Interviewer: The target is the molybdopterin synthase sulfur carrier subunit from Chlorobiales: MVKVTVKFFAVGRDITGSDELMLELPEGTTAGEVLIQVKQRYPAFEKVAALLVAVNLDYADTATVLYDGDELAVIPPVSGG

The starting antibody Fv, numbered sequentially along each chain, is: VH: EVKLVESGGGLVKPGGSLKLSCAASGFNLLYYRMSWVRQTPEKRLEWVATILVDVGYLYSLDSVKGRFTFFRDNARNTLYLQMSSLRSEDTAMYFCSRGDTGSGALYWGQGTLVTVSS VL: DVLMTQTPLSLPVGLGDQASISCRSSQSLVDKRGNRRLEWYLQKPGQSPKLLIYKASNRASGVPDRFSGSGSGTDFTLKISRVEAEDLGVYYCFQRLTKSSTFGGGTKLEIK

Here is the predicted structure of the unmutated complex.
């Protein structure tokens, strides 16, 4: 099991009521799999268009494997800038 | 071509404030990791802050937390650094930079000089 | 913070000589994905710093192949196989393993 902090911004903070969430995940879990879990826990994310991710202040793709102590930022789209 | 231009530096007394600008061209700064780096008169380099600009996911030096704030103007494609409660040790050339997925600072501006002196 | 120690502080060389600059970190710079989070920058007189090497050994675009980076863990080296006048300036190593990323103190490459 690995511990990952999921960070929320903008509408993501409104949906979850928090800046962050600590998850314990099986080894080999990807950022995309965490997004699925987050959407299951907070269904209001289904109304948000494509989400981007960053791992430890670097933009990442959804295939990125997460490790113990990683920070995963869930980034809602910026409409119009 | 990617270009970064810093401005807003100057001479200010301790406790004063300045606003630095980083004007970007050739790319949309919202989609990139941006950083502020400063160089002291002794030529030491310090990494001041890293920002994922679209959501403001930020890390900054402890010594500047609460005194430096960061914000953007999307219409001008410009990143700002608001400095307050300035100290003599904040005297430096301030650069903005853009990283890519492999590196911290691939593109740099020319810098803008901040001098904090009584 | 990760302490970054560069040696030497000053490196006088002749044109055409090989130069070697050392950078040591207070902890391993290998991340959990196996990447070496070490970079080298050159600042020529009157210019902004310029990226030379990222991930310890990868040359940035436009950097001549006489520059090479090596090392892992806590010990890293930048080598210049044949020093040219355009290589003179201050070389900085930089760690990007931690959010509080840090530079070495610099190594001045100068003509003896």
């Amino acid at each position: 099991m690995v511990k990952v902090t999921v960070k929320f911004f903008a509408v993501g903070r409104d949906i979850t009521g928090s800046d962050e969430l600590m998850l314990e995940l099986p080894e080999g879990t990807t950022a995309g799999e965490v997004l699925i879990q987050v959407k299951q826990r907070y269904p209001a994310f289904e109304k948000v268009a494509a989400l981007l991710v960053a791992v430890n202040l670097d933009y990442a793709d959804t295939a990125t494997v997460l490790y113990d102590g990683d920070e995963l930022a869930v980034i809602p789209p910026v409409s119009g800038g | 071509e990617v270009k970064l231009v810093e401005s807003g530096g100057g001479l200010v007394k301790p406790g004063g404030s300045l606003k630095l600008s980083c004007a970007a061209s050739g790319f949309n700064l919202l989609y990139y990791r941006m950083s502020w780096v400063r160089q002291t008169p002794e030529k030491r380099l310090e990494w001041v802050a890293t920002i994922l600009v679209d959501v403001g996911y930020l890390y900054s030096l402890d010594s500047v937390k609460g005194r430096f704030t960061f914000f953007r103007d999307n219409a001008r494609n410009t990143l700002y650094l608001q400095m307050s409660s300035l100290r003599s040790e904040d005297t430096a050339m301030y650069f903005c930079s853009r990283g890519d997925t492999g590196s911290g600072a691939l593109y740099w501006g020319q810098g803008t000089l901040v001098t904090v002196s009584s | 913070d990760v302490l970054m120690t560069q040696t030497p502080l000053s490196l006088p060389v002749g044109l055409g000589d090989q130069a070697s600059i050392s950078c040591r970190s207070s902890q391993s710079l290998v991340d959990k994905r196996g990447n070496r989070r070490l970079e080298w920058y050159l600042q020529k007189p009157g210019q902004s710093p310029k990226l030379l090497i990222y991930k310890a050994s990868n040359r940035a675009s436009g950097v001549p192949d006489r520059f090479s980076g090596s090392g892992s863990g806590t010990d890293f080296t930048l080598k210049i196989s044949r020093v040219e006048a355009e290589d003179l300036g201050v070389y900085y190593c930089f760690q990007r393993l931690t959010k509080s990323s840090t530079f070495g103190g610099g190594t001045k490459l100068e003509i003896k």

Designer: Every structure and outcome here is predicted, and none is measured.

Interviewer: Does the first trial, VH R33Y/D54W with VL K32Y, make a better binder?

Designer: No, a far poorer one is predicted. VH R33 had a salt bridge to target D58, VH D54 lay against target V78, and VL K32 met target Y67 and D68. The variant has no reliable pose, so the cause is unclear.

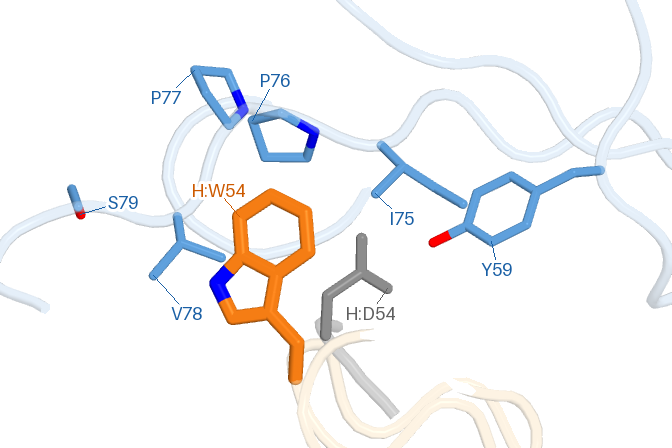
VH D54W near target I75 and V78, with the old side chain gray, the new orange and target residues blue. These views use one predicted model apiece and draw its polar contacts as dashes; the text goes by what most predictions agree on, which may be fewer bonds.

Interviewer: Does binding go down with VH D54A/Y57R and VL R33M?

Designer: Yes, predicted binding falls sharply, and the pose becomes uncertain. The substitutions remove VL R33's salt bridge to target D70 and the VH Y57 ring, which rested against target K7, F9, L57 and A73 and hydrogen-bonded to E71. Arginine may suit that largely nonpolar patch badly.

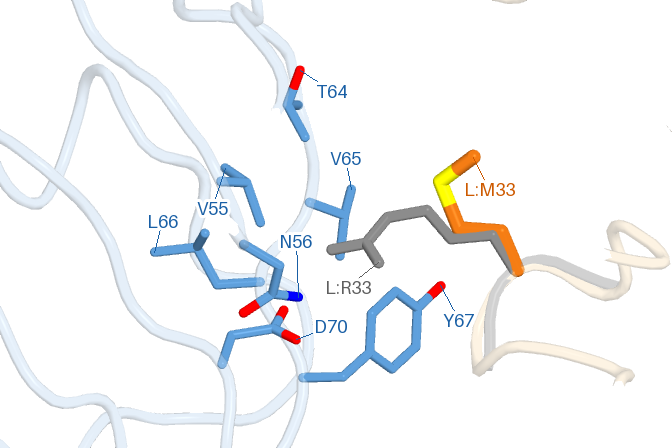
VL R33M, overlaid on the earlier pose, near target V65, Y67 and D70.

Interviewer: Would VL K32G/R33G be a step backward?

Designer: No, a predicted step forward, and it becomes the current lead. The long side chains lose their contacts with target Y67 and D70, but VL G32 forms a backbone hydrogen bond with target V65, and VL L97 with target N56. Glycine's flexibility may let the light chain settle better.

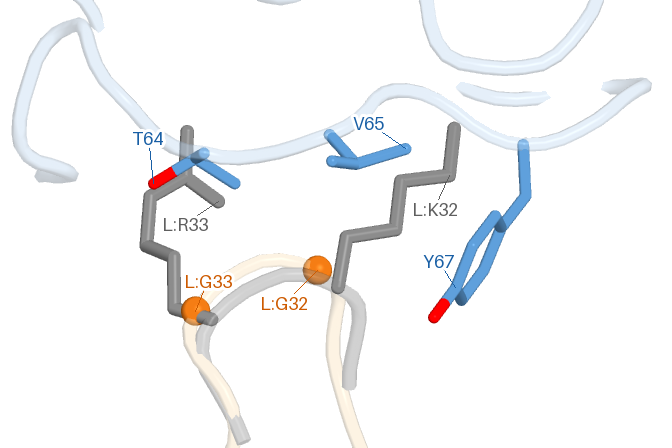
VL K32G/R33G near target T64, V65 and Y67, with the old binder overlaid on the new pose.

Interviewer: Could VH G56L/Y59Q boost binding?

Designer: Yes, the prediction improves, and both are carried forward. VH L56 makes no lasting contact, and VH Q59 only grazes target L57, where the tyrosine rested. VH G102 gains a backbone hydrogen bond to target D58, while VL R37's salt bridge and VL G32's hydrogen bond go. These contacts don't readily explain the gain.

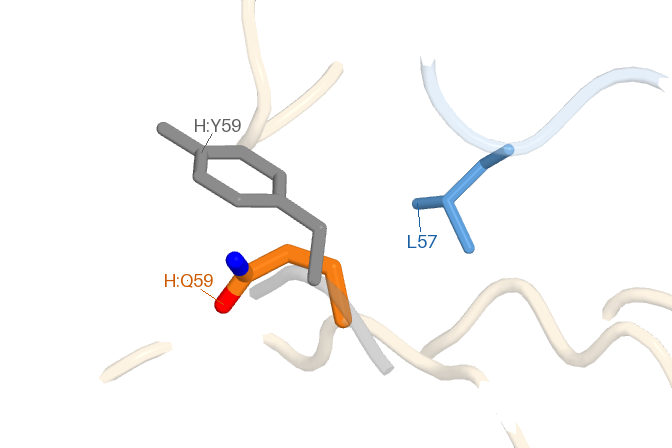
VH Y59Q beside target L57.

Interviewer: True or false: VH R33Q/Y57S binds less well than the current lead.

Designer: True, far less well in the prediction, with no dependable pose. Glutamine lacks the charge that paired with target D58, and serine is too small to cover the patch around target F9. Either loss could be responsible.

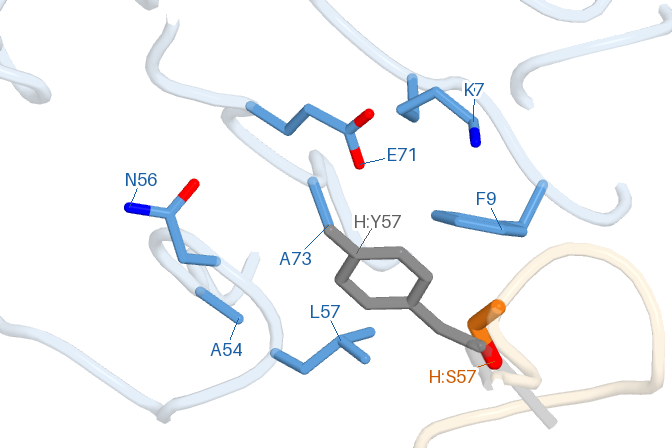
VH Y57S near target F9, L57 and E71.

Interviewer: Is VH L58H with VL R37Y an improvement?

Designer: No, it is predicted to be much poorer. Both positions had only marginal contact, but VH V55 now leaves target F9 and I75, and VH Y57 leaves target K7. The harm may be indirect, through the shape of CDR-H2.

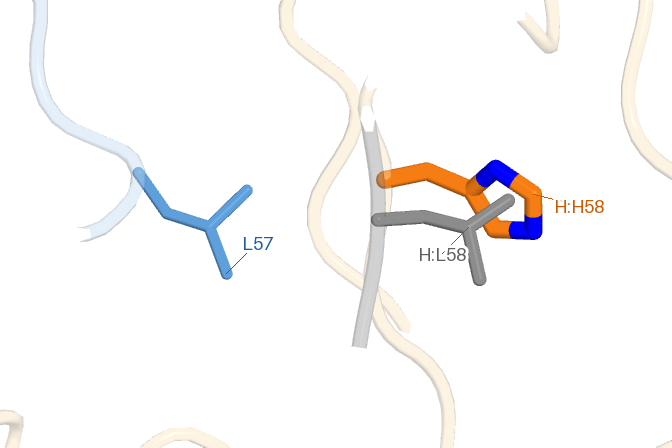
VH L58H beside target L57.

Interviewer: Does binding drop after VH L30Y/Y57L with VL R96H?

Designer: Yes, modelled binding goes down. The pose shifts, and VH Y30 reaches target P76 and V78. VH L57 keeps nonpolar contacts but cannot hydrogen-bond to target E71, while VL H96 trades a salt bridge to target D58 for a hydrogen bond. Those polar losses may outweigh the gains.

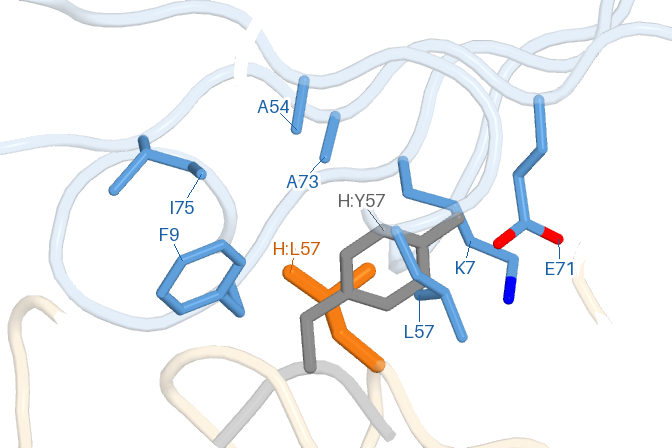
VH Y57L near target F9, E71 and I75.

Interviewer: Would VH T50V/G102D with VL R37W set the binder back?

Designer: Yes, predicted binding worsens greatly. VH V50 and VL W37 stay peripheral, like their predecessors, but VH D102 loses the glycine's backbone bond to target D58. Placing one carboxylate near another is plausibly unfavorable.

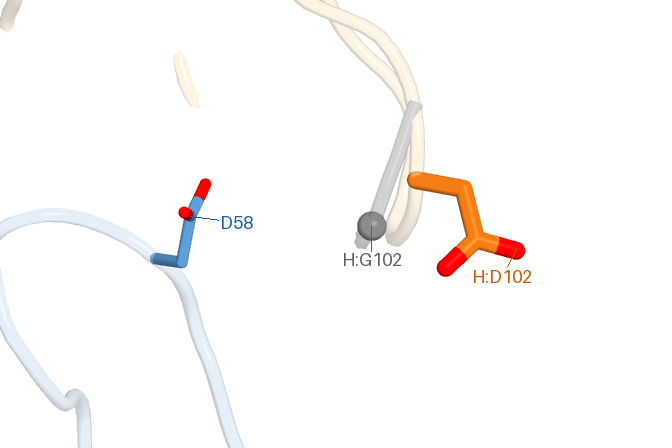
VH G102D near target D58.

Interviewer: Could VH L30F/R33G strengthen binding?

Designer: No, it likely weakens it a great deal. VH F30 spreads over target I75 through V78, which the leucine did not reach, but glycine gives up the salt bridge to target D58. The added nonpolar contact apparently cannot compensate.

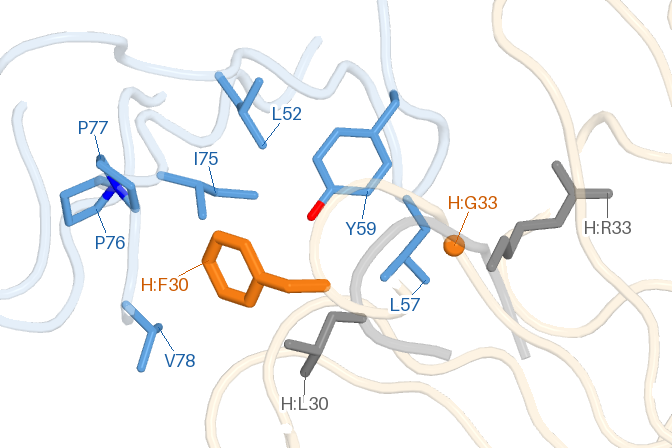
VH L30F/R33G near target Y59 and I75 through V78.

Interviewer: True or false: VH T50I with VL G32A falls short of the current lead.

Designer: True, and the predicted gap is large. VL A32 meets target Y67 more fully than glycine did, and VH I50 still just brushes target L57. However, VH V55 loses target F9 and I75, so the extra bulk may displace CDR-H2.

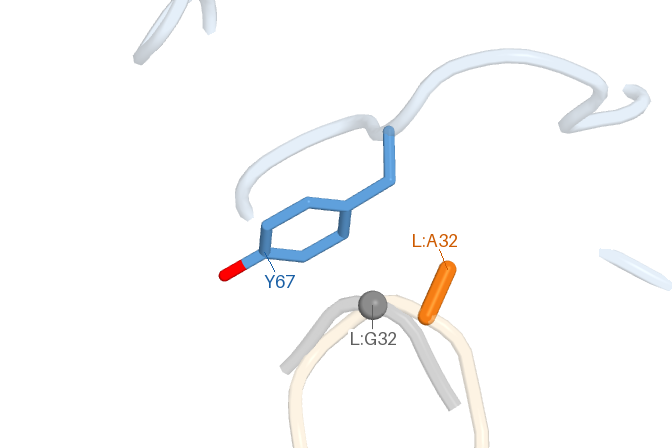
VL G32A beside target Y67.

Interviewer: Is VH Y57E with VL K99Y the better binder?

Designer: No, it is computed to be far poorer, without a trustworthy pose. Both original residues engaged target E71, the tyrosine by a hydrogen bond and the lysine by a salt bridge. The variant removes both and adds a negative charge that may repel it.

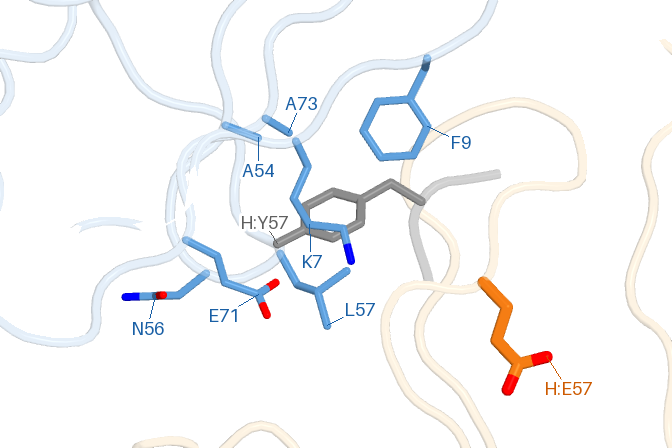
VH Y57E, overlaid on the earlier pose, near target F9 and E71.

Interviewer: Does binding decline with VH Y32I/L52T and VL R96Y?

Designer: Yes, steeply in the prediction, and the binder adopts a different pose. VH I32 gains contact with target Y59 and I75, but VH T52 keeps only target L57, losing Y59. VL Y96 cannot form the arginine's salt bridge to target D58, a plausible contributor.

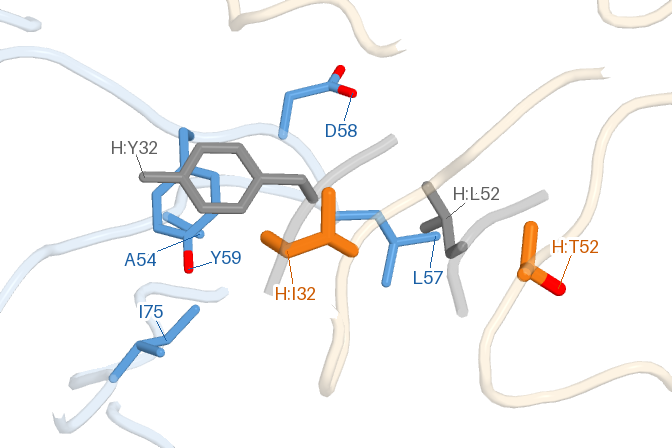
VH Y32I/L52T near target L57, Y59 and I75, with the old binder overlaid on the new pose.

Interviewer: Would VH Y31W/Y57W be a step backward?

Designer: Yes, a large one is predicted. VH W31 reaches target V78, and VH W57 covers more surface while keeping a hydrogen bond to target E71. Yet the pose shifts and VH G102 loses target D58. The larger rings may fit only by moving the binder.

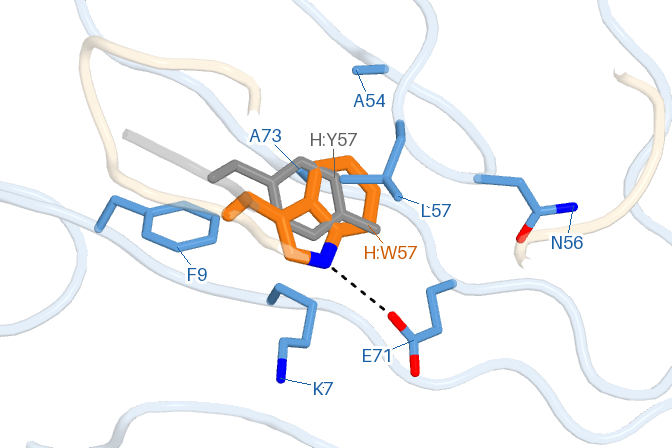
VH Y57W near target F9, N56 and E71.

Interviewer: Could VH L30H/Y32S with VL G33T boost binding?

Designer: No, it likely stays level, so the current lead stands. VH H30 newly hydrogen-bonds to the backbone of target V78 and G80, and VL T33 rests against target T64. VH S32 makes no lasting contact and VH G102's bond goes, so gains and losses may cancel.

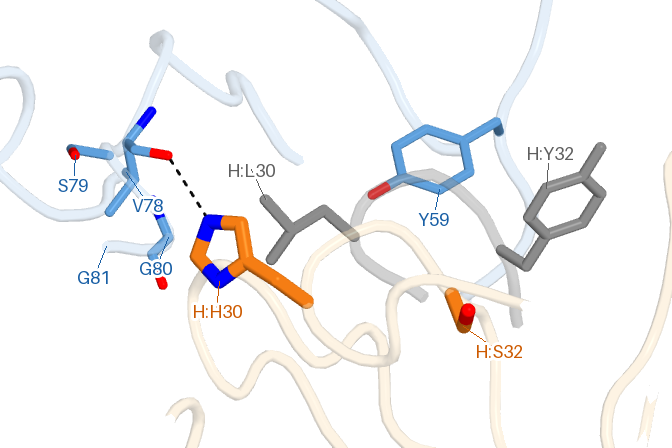
VH L30H/Y32S near target Y59 and V78 through G81.

Interviewer: True or false: VH T101S with VL D31N binds less well.

Designer: False; it is predicted to bind about as well, and is not carried forward. VH S101 hydrogen-bonds to the backbone of target Y59, which threonine only skimmed, and VL N31 picks up target Y67. These peripheral additions seem to matter little.

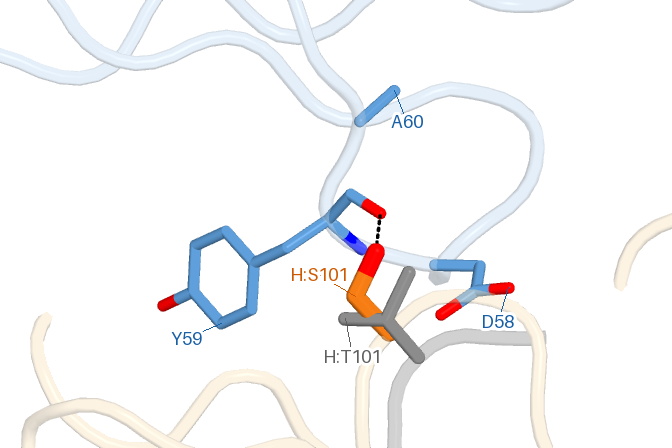
VH T101S near target D58, Y59 and A60.

Interviewer: Does VH R33G with VL G32F beat the current lead?

Designer: No, the prediction is far poorer. VL F32 leans on target Y67, but target D58 loses its salt bridges to both VH R33 and the unchanged VL R96. That suggests the arginines work together.

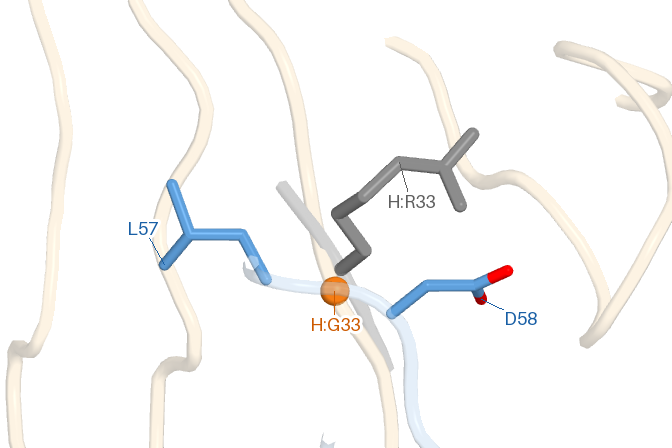
VH R33G near target L57 and D58.

Interviewer: Does binding go down after VH Y31W/L52F?

Designer: Yes, modelled binding drops heavily. VH W31 again reaches target V78, and VH F52 extends the leucine's contacts to target A54, D58 and I75. Meanwhile VH V55 loses target I75 and VH G102 loses target D58, so crowding is a possible cause.

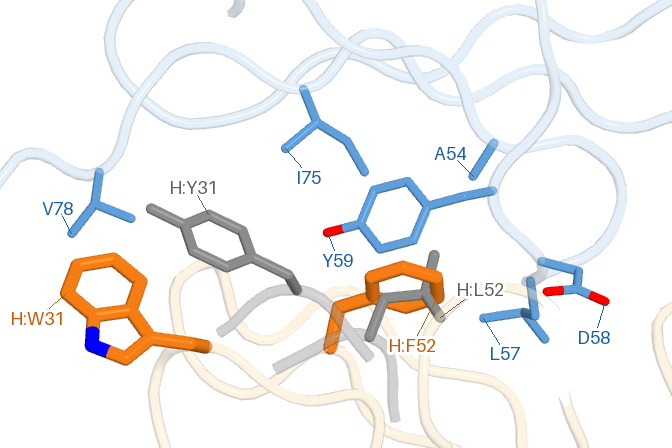
VH Y31W/L52F near target L57, Y59, I75 and V78.

Interviewer: Would VH Y31G/L58M with VL N35I be a setback?

Designer: No, a predicted step forward, and it becomes the current lead. The substituted positions still make little or no contact. VH Y57 loses target K7, but VH L52 gains target D58 and VH D54 gains target Y59 and I75. Removing the ring may let CDR-H2 settle closer, though no substitution is isolated.

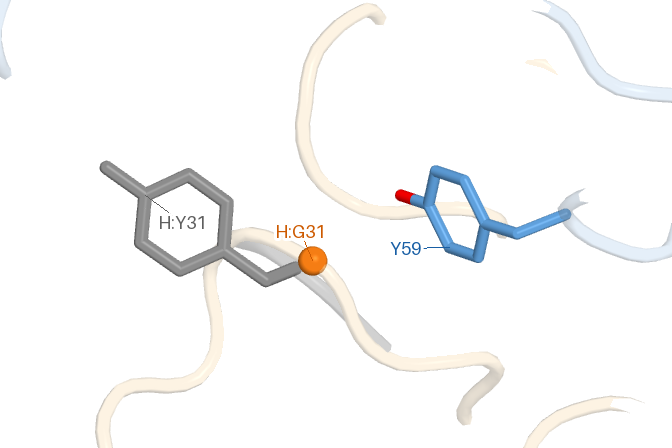
VH Y31G near target Y59.

Interviewer: Which design is best overall?

Designer: That one, which has a confidently modelled interface and is predicted to bind far better than the start. It carries VH Y31G/G56L/L58M/Y59Q and VL K32G/R33G/N35I: VH: EVKLVESGGGLVKPGGSLKLSCAASGFNLLGYRMSWVRQTPEKRLEWVATILVDVLYMQSLDSVKGRFTFFRDNARNTLYLQMSSLRSEDTAMYFCSRGDTGSGALYWGQGTLVTVSS VL: DVLMTQTPLSLPVGLGDQASISCRSSQSLVDGGGIRRLEWYLQKPGQSPKLLIYKASNRASGVPDRFSGSGSGTDFTLKISRVEAEDLGVYYCFQRLTKSSTFGGGTKLEIK

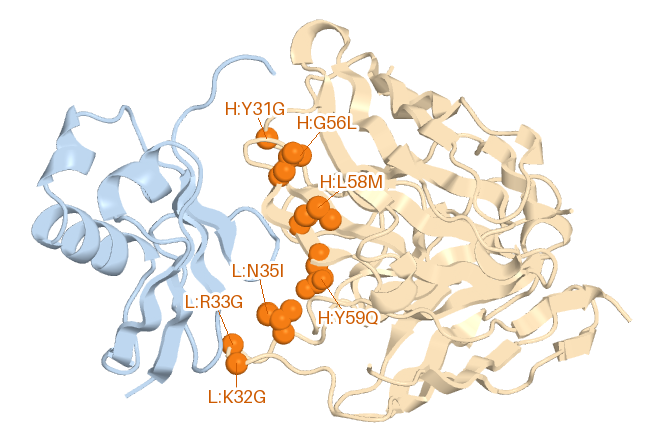
The final complex, with the target pale blue, the binder pale orange and side chains that differ from the start as orange spheres.

Interviewer: What does this target want from a binder?

Designer: The predictions favor positive charge at its acidic residues: VH R33 and VL R96 at target D58, joined by the backbone of VH G102, and VL K99 at target E71. They favor tyrosine at VH 57, with its ring against target F9, L57 and A73 and a hydrogen bond to E71. Moderate aliphatic side chains suit VH 52, against target L57 and Y59, and VH 55, against target F9 and I75. VH D54 adds a hydrogen bond to target Y59.

Around that core, the predictions favor glycine at VH 31 and VL 32 and 33. They disfavor removing those core charges, placing acids near target D58 or E71, and enlarging VH 31, 50, 52 or 57 to gain contact. Since every trial combines substitutions, each of these preferences remains an inference.